The target is a DUF3885 domain-containing protein from Actinomycetes.

Target sequence: MRFHSLPDSKRYPESEDEYATVLDRYNTILDELFAGTDVFVVTMDWSDTPTGPPGHPTPRQTLHPQGIHWWTESDQDDPDPEFHAHTRLYADRRRWNRNRLDGLLRAVTDEALVEVFVADTELRRIHHPYDGGADVILATPAERDRMRDRHTDWLSSHPAGL

Starting binder: NYFDDSPAGRKRKNEAEDSPRGVFLRAIGLIDRMRDLSKRLNAKGRKRYLKKTEKKFDKLFQALKDLGVADEPLNGLESYYEAAVAEVKAQ

Predicted structure:
């Protein structure tokens, strides 16, 4: 189920008031999903090498220093090395608290960091923010329908969920 | 930390990666990588990468079904995949 971050499906904020709207919409849904629970905060990056480029901290490492390497998904099946990639997943477990992820959420909004998500510790509920909105995966149809009905004005009307 | 470097932490990492929910997260990561990389590819590269990603997604999606993952999470994942494919094709 896809929620838009701004009115009229606007993708990118152009003022601090619009950033506040983006963060408020993200945090409202996150708080409904995760209030009073522990979550995994998950970030990813990718590179042409298994360990990534040596040297300076990546944007992911700077914004998510608590993230501990979970695993690497390697893709070397293609005979063309241009399509080889290594995706590294990092996670930390914490108590959910509203607005504590605003640095990460703002970075997603600005396209400075692409792969961020928040999940419960049983991975039944997932909040996946991206530029212009968030995809939310719920454990049951009843849970999805209740959340949809609370936030109908934030939902996409586009047939592909855009 | 749940995923620390202790023996128990390393065991929890391995179990989470191979769990039905770990496979689910791998599928999301695959889709996110497709969205990110496609912004850097030309039209020929995007078409090839869509086809490659489809093969990998189909394998992960079938694995989730075989592991008994419920219909609602599967429908959510498939919906995200279809939206991401449409986004890449519109570039």
């Amino acid at each position: 189920m896809r929620f838009h971050s701004l009115p009229d499906s606007k993708r990118y904020p152009e003022s601090e008031d619009e950033y506040a709207t983006v963060l408020d919409r993200y945090n409202t849904i996150l708080d409904e999903l995760f209030a009073g629970t522990d979550v995994f905060v998950v970030t990813m990056d990718w590179s042409d090498t298994p360990t990534g480029p040596p040297g300076h901290p990546t944007p992911r490492q700077t914004l998510h220093p608590q993230g501990i390497h979970w695993w690497t998904e390697s893709d070397q099946d293609d005979p063309d090395p241009e399509f080889h990639a290594h995706t590294r997943l990092y996670a930390d477990r914490r108590r959910w608290n509203r607005n504590r992820l605003d640095g990460l959420l703002r970075a997603v909004t600005d396209e400075a960091l692409v792969e961020v998500f928040v999940a419960d510790t049983e991975l039944r509920r997932i909040h996946h923010p991206y530029d212009g909105g968030a995809d939310v995966i719920l454990a049951t149809p009843a849970e999805r329908d209740r959340m949809r009905d609370r936030h109908t004005d934030w939902l996409s009307s586009h047939p592909a969920g855009l | 930390n749940y995923f620390d470097d202790s023996p128990a932490g390393r065991k929890r990492k391995n179990e989470a990666e191979d769990s039905p929910r770990g496979v689910f997260l791998r599928a999301i990561g695959l889709i996110d990588r497709m969205r990110d990389l496609s912004k850097r590819l030309n039209a020929k590269g995007r078409k090839r990468y869509l086809k490659k990603t489809e093969k990998k997604f189909d394998k992960l999606f079938q694995a989730l079904k075989d592991l008994g993952v419920a219909d609602e999470p599967l429908n959510g994942l498939e919906s995200y995949y279809e939206a991401a494919v449409a986004e890449v094709k519109a570039q």

Nothing here was measured: all structures and effects on binding are computed predictions.

Do lysine 13 to arginine, glycine 45 to lysine, proline 73 to isoleucine and glycine 76 to tryptophan make this a weaker binder?

Prediction: No, a much stronger one, and this mutant becomes the parent for further mutations. In helix 3, Lys45 forms salt bridges with target Asp80 and Glu82. In helix 4, Ile73 and Trp76 settle against target Ile137, which their predecessors only grazed. Arg13 stays on target Trp70. Charge pairing and hydrophobic burial plausibly help, but no single mutation can take the credit.

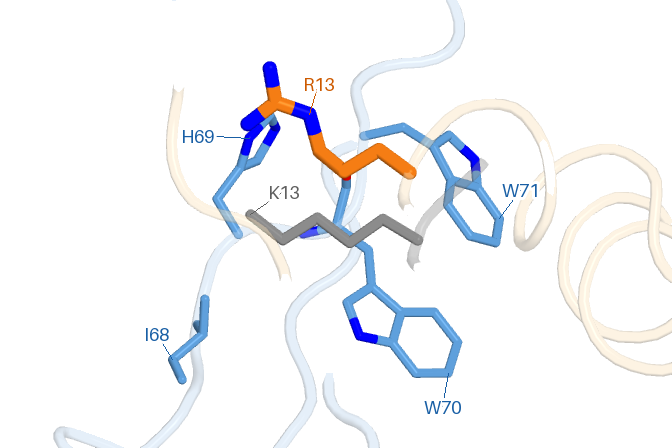
Lysine 13 (gray) to arginine (orange), with target residues including His69 and Trp70 in blue. Throughout, dashed lines are the polar contacts of just the one model drawn; the text counts only contacts that most of the models share.

Would arginine 13 to phenylalanine likely compromise the binder's hold?

Prediction: Unlikely; the hold would probably tighten, making this the parent. This helix 1 position loses its hydrogen bond to the backbone of target Trp70 but sets an aromatic ring against that residue. The binder also shifts, so the gain may not be local.

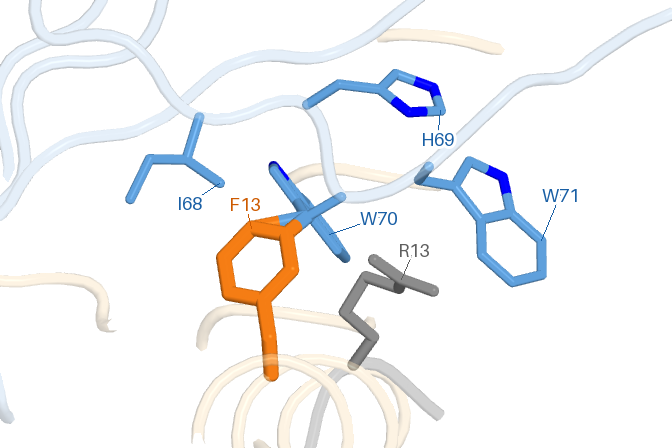
Arginine 13 to phenylalanine, near target Ile68 and Trp70.

Aspartate 4 to isoleucine, arginine 21 to lysine, arginine 40 to valine and tyrosine 49 to lysine: keep or toss, binding-wise?

Prediction: Either. Binding is about the same, so the parent stays. In helix 2, Val40 gives up a salt bridge to target Asp48, while Lys49 in helix 3 gains bridges to target Asp75 and Asp78. These changes may cancel.

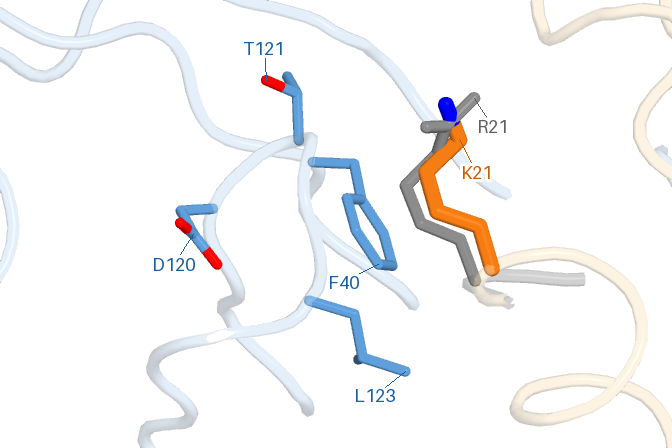
Arginine 21 to lysine, near target Phe40 and Thr121.

Does glutamate 17 to tryptophan weaken the binder?

Prediction: Yes, greatly. Glu17 in helix 1 lies against target Trp70 and Trp71. Its bulkier replacement reaches target Met44 and Leu89, the binder moves, and binder Phe24 leaves target Leu123 and Ile126. The large ring seems to fit only at the expense of packing elsewhere.

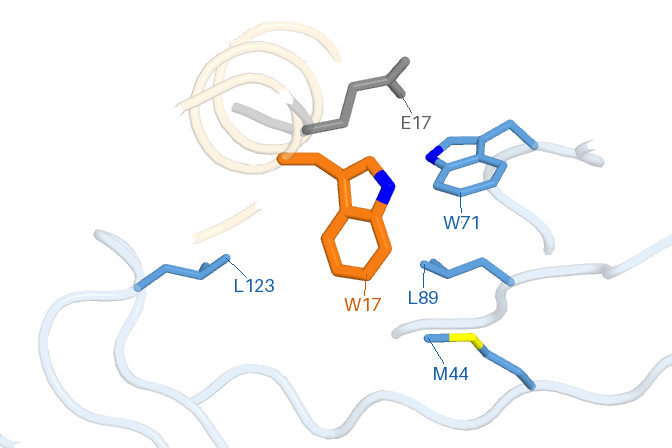
Glutamate 17 to tryptophan near target Met44, Trp71 and Leu89, with the parent overlaid on the new pose.

Would aspartate 4 to tyrosine, arginine 21 to glutamine, arginine 33 to asparagine and lysine 45 to arginine loosen the hold?

Prediction: Yes, they likely would. Asn33 in helix 2 makes new hydrogen bonds but loses the salt bridge to target Asp75, and Arg45 pairs with target Asp78 instead of Asp80 and Glu82. Binder Arg48 and Tyr49 also leave target Phe83. A poorer fit to this acidic stretch may be responsible.

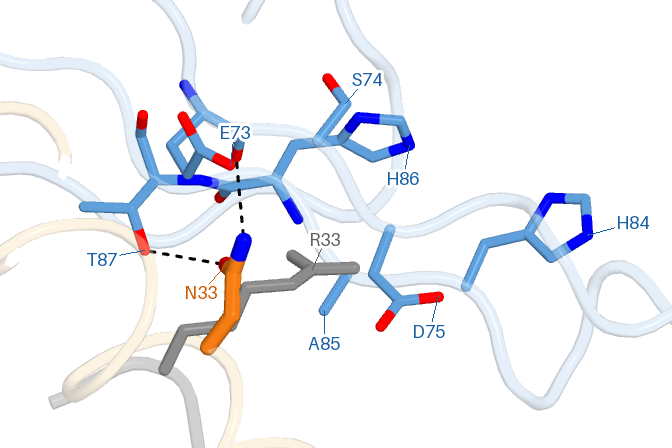
Arginine 33 to asparagine, near target Glu73, Asp75 and Thr87.

Phenylalanine 13 to arginine and arginine 21 to leucine: keep or toss?

Prediction: Keep; binding improves, giving a new parent. With Arg13 restored against target Trp70, this mutant differs from the first only at position 21 in helix 2, so leucine accounts for its advantage over that design. Arginine and leucine both touch target Phe40, but an uncharged, oily side chain probably suits that ring better.

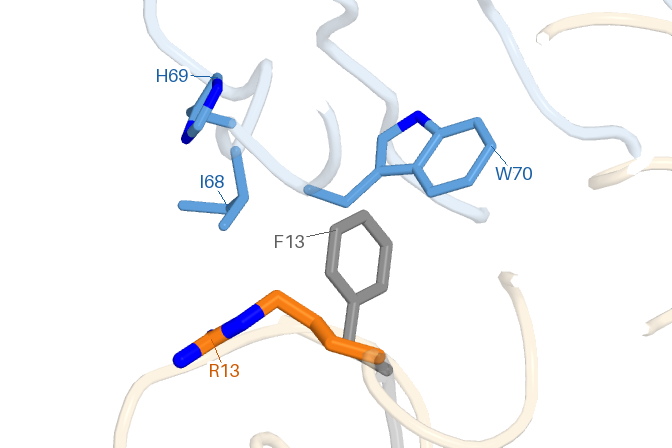
Phenylalanine 13 to arginine, near target His69 and Trp70.

Does phenylalanine 3 to aspartate make this a weaker binder?

Prediction: No, binding is essentially unchanged, and the parent stays. Phe3, in the N-terminal loop, rests on target Phe40, Ile68 and Ala91, whereas aspartate finds no lasting partner. That packing appears dispensable.

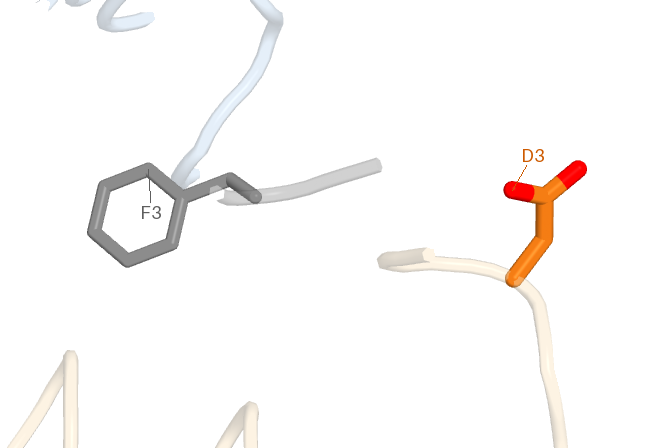
Phenylalanine 3 to aspartate, with the parent overlaid on the new pose.

Would lysine 56 to methionine compromise the hold?

Prediction: Unlikely; it probably stays the same, and lysine is retained. This helix 3 position loses its salt bridges to target Glu73 and Asp75. Charge pairs exposed to water often contribute little, which may apply here.

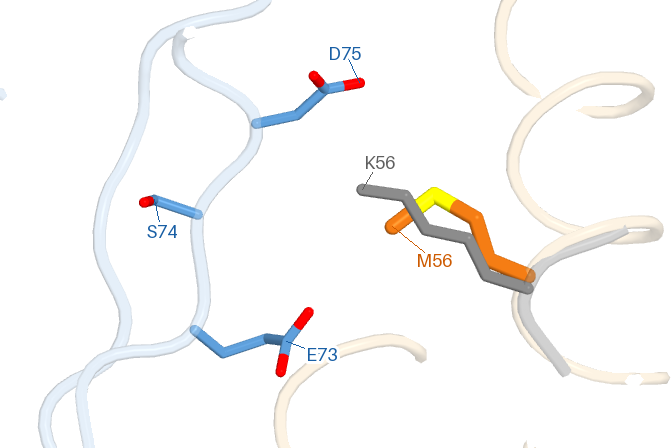
Lysine 56 to methionine, near target Glu73 and Asp75.

Leucine 25 to methionine, arginine 33 to leucine, alanine 70 to glycine and glutamate 72 to tryptophan: keep or toss?

Prediction: Toss; binding worsens sharply. Met25 preserves its hydrophobic contacts, but Leu33 cannot form salt bridges with target Glu73 and Asp75, nor Trp72 in helix 4 with target Arg144. Gly70, in a binder loop, lets go of target Ala139. The lost charge pairs are plausible causes, though neither position is changed alone.

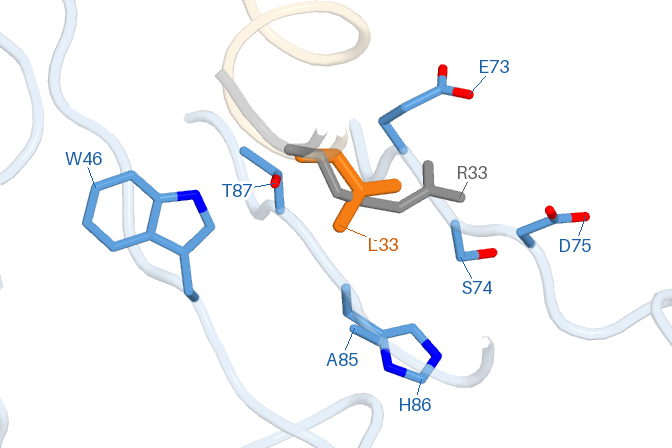
Arginine 33 to leucine, near target Glu73, Asp75 and Ala85.

Do arginine 13 to glutamate, leucine 21 to phenylalanine, leucine 25 to histidine and leucine 30 to phenylalanine weaken the binder?

Prediction: No, binding is about the same, and the parent stands. Glu13 drifts off target Trp70, but Phe21 and His25 in helix 2 both touch that residue and target Val42. Their rings may cover this hydrophobic patch about as well as the leucines do.

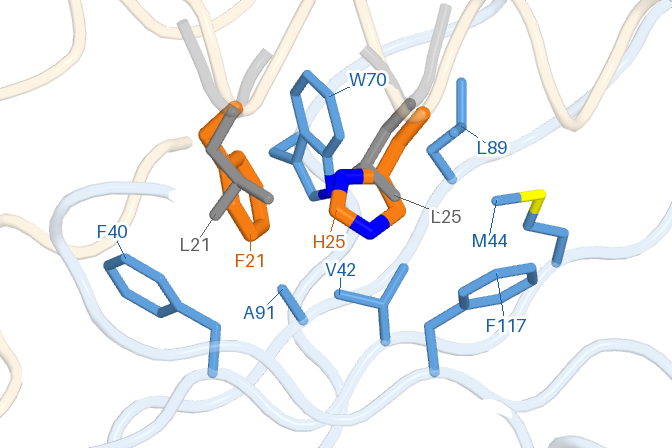
Leucine 25 to histidine and leucine 21 to phenylalanine, near target Phe40, Val42 and Trp70.

Would phenylalanine 24 to asparagine, leucine 25 to phenylalanine, lysine 45 to phenylalanine and arginine 48 to tryptophan compromise the hold?

Prediction: Yes, probably severely. The mutant cannot be placed reliably, so only the parent offers clues. There, Phe24 in helix 2 nestles against target Phe117, Leu123 and Ile126, while binder Lys45 and Arg48 pair with target Asp78, Asp80 and Glu82. Removing that ring and both charges may undo two patches at once.

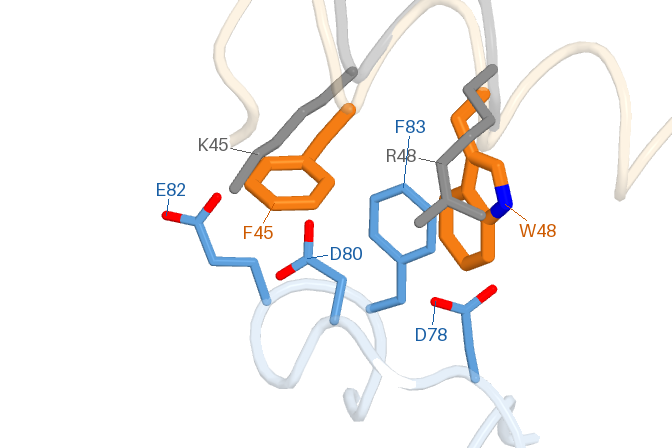
Arginine 48 to tryptophan and lysine 45 to phenylalanine, overlaid on the parent's pose near target Asp78, Asp80 and Phe83.

Phenylalanine 3 to glutamate: keep or toss, binding-wise?

Prediction: Either. Binding is essentially unaffected, and Phe3 stays. Glutamate leaves target Phe40 and Ala91 and only brushes target Ile68 and His69. Like aspartate, it suggests that this loop position needs no ring.

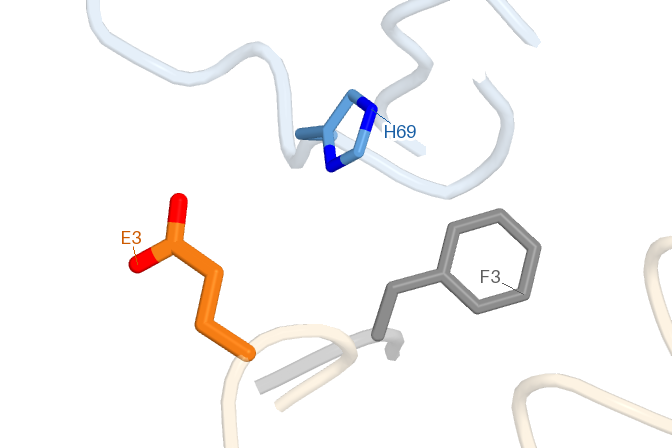
Phenylalanine 3 to glutamate near target His69, with the parent overlaid on the new pose.

Do leucine 21 to aspartate, arginine 33 to histidine, arginine 40 to asparagine and arginine 48 to alanine make this a weaker binder?

Prediction: Yes, far weaker, and no trustworthy complex emerges. In the parent, these arginines pair with target Glu73, Asp75, Asp48 and Asp78. Removing them while putting a negative charge where Leu21 meets target Phe40 probably spoils both electrostatics and packing.

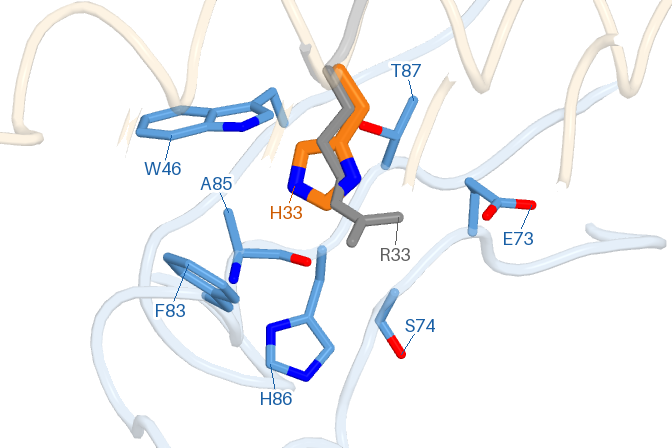
Arginine 33 to histidine, overlaid on the parent's pose near target Glu73 and Ala85.

Would glutamate 17 to alanine loosen the hold?

Prediction: Unlikely; it probably stays the same, so Glu17 remains. Alanine still touches target Trp71. Given the tryptophan result, excess bulk seems to matter more here than charge.

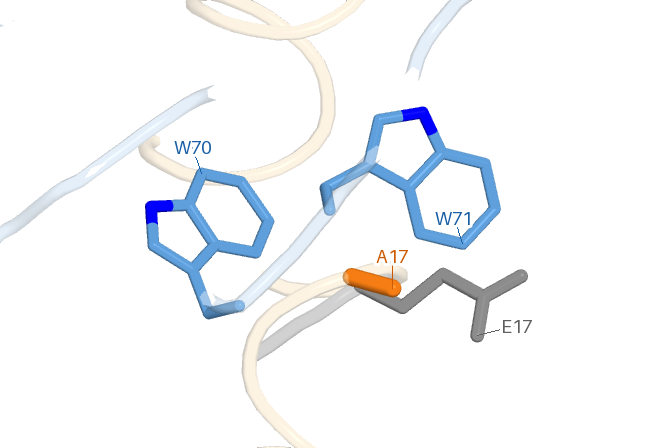
Glutamate 17 to alanine, near target Trp70 and Trp71.

Alanine 16 to leucine: keep or toss?

Prediction: Keep; binding improves, and this becomes the parent. Alanine in helix 1 scarcely reaches target Trp70, whereas leucine lies against it, probably burying more of the ring.

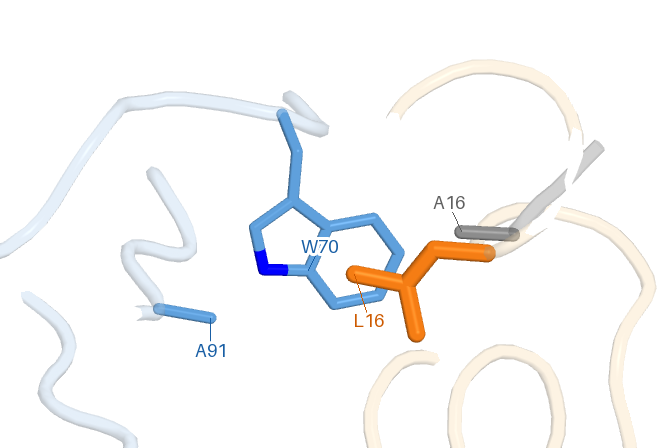
Alanine 16 to leucine, near target Trp70 and Ala91.

Does asparagine 1 to aspartate weaken the binder?

Prediction: No, binding is much the same, and Asn1 stays. The mutation removes a hydrogen bond to the backbone of target Gln66 and contact with target Ile68, suggesting that the binder's tip contributes little.

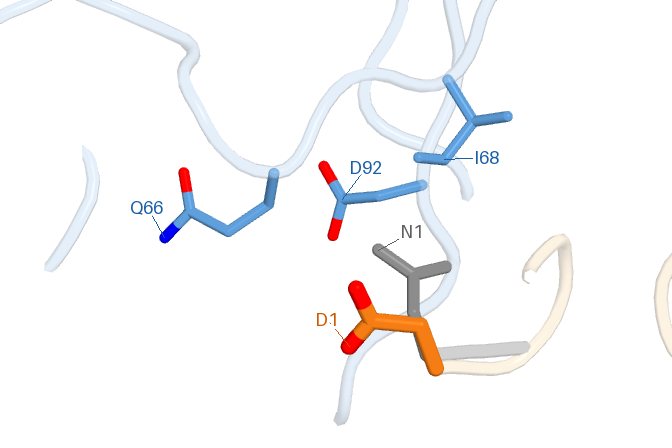
Asparagine 1 to aspartate, near target Gln66 and Ile68.

Would leucine 37 to phenylalanine compromise the hold?

Prediction: Yes, it likely would. Leu37 in helix 2 touches target Phe83, and phenylalanine adds target Trp46, Glu82, His84 and Ala85. However, binder Leu25 loses target Phe117, so the ring may disturb packing farther along the helix.

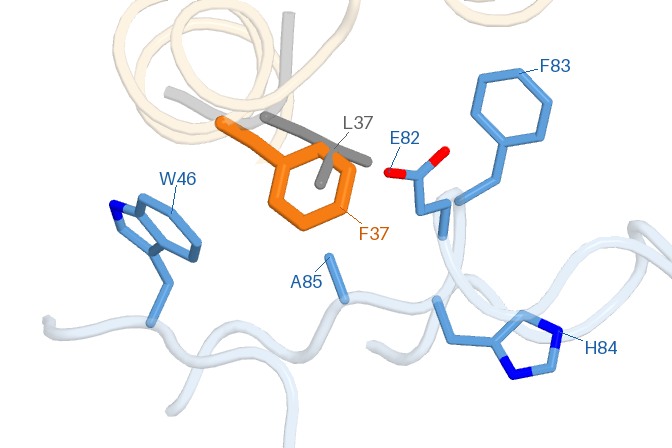
Leucine 37 to phenylalanine, near target Trp46 and Phe83.

Phenylalanine 24 to leucine and arginine 26 to methionine: keep or toss?

Prediction: Toss; binding worsens greatly. Leu24 loses target Phe117 and Leu123 and hardly reaches target Ile126. Met26, also in helix 2, keeps target Trp71 but loses Trp70. Thinner hydrophobic packing is a likely cause, and either mutation could contribute.

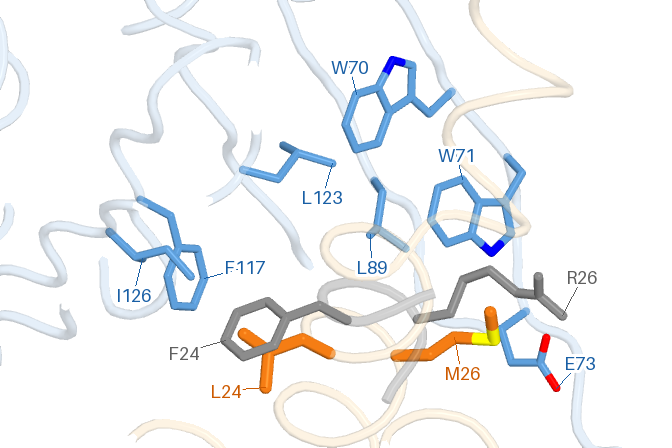
Arginine 26 to methionine and phenylalanine 24 to leucine, near target Trp71, Phe117 and Ile126.

The best design overall is the alanine 16 to leucine mutant, which also carries Arg13, Leu21, Lys45, Ile73 and Trp76. It is predicted to bind far better than the starting binder.

Final sequence: NYFDDSPAGRKRRNELEDSPLGVFLRAIGLIDRMRDLSKRLNAKKRKRYLKKTEKKFDKLFQALKDLGVADEILNWLESYYEAAVAEVKAQ

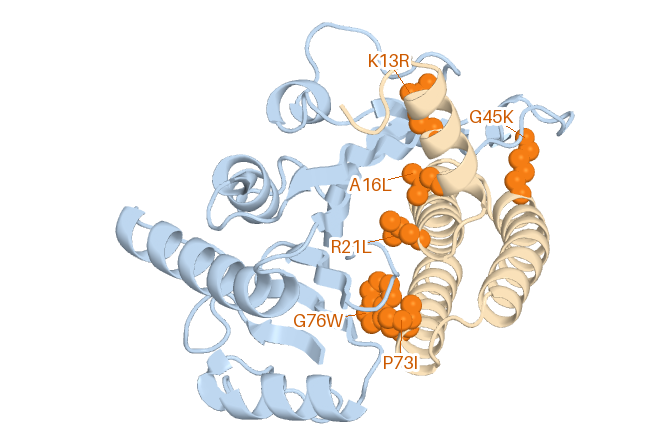
The final complex, with the target pale blue, the binder pale orange and side chains that differ from the start as orange spheres.

The predictions favor hydrophobic cover for the target's strands: binder Leu16 on target Trp70 and Leu21 on target Phe40 have the clearest support. Combined mutations also point to binder Phe24 on target Phe117 and Ile126, and to Ile73 and Trp76 on target Ile137. They likewise favor positive side chains at binder positions 33, 45 and 48, facing the target's acidic stretch from Glu73 to Glu82.

Binder positions 1, 3 and 56 tolerate the substitutions tried. The predictions argue against tryptophan at 17, phenylalanine at 37, and combinations that shrink Phe24 or replace Arg33.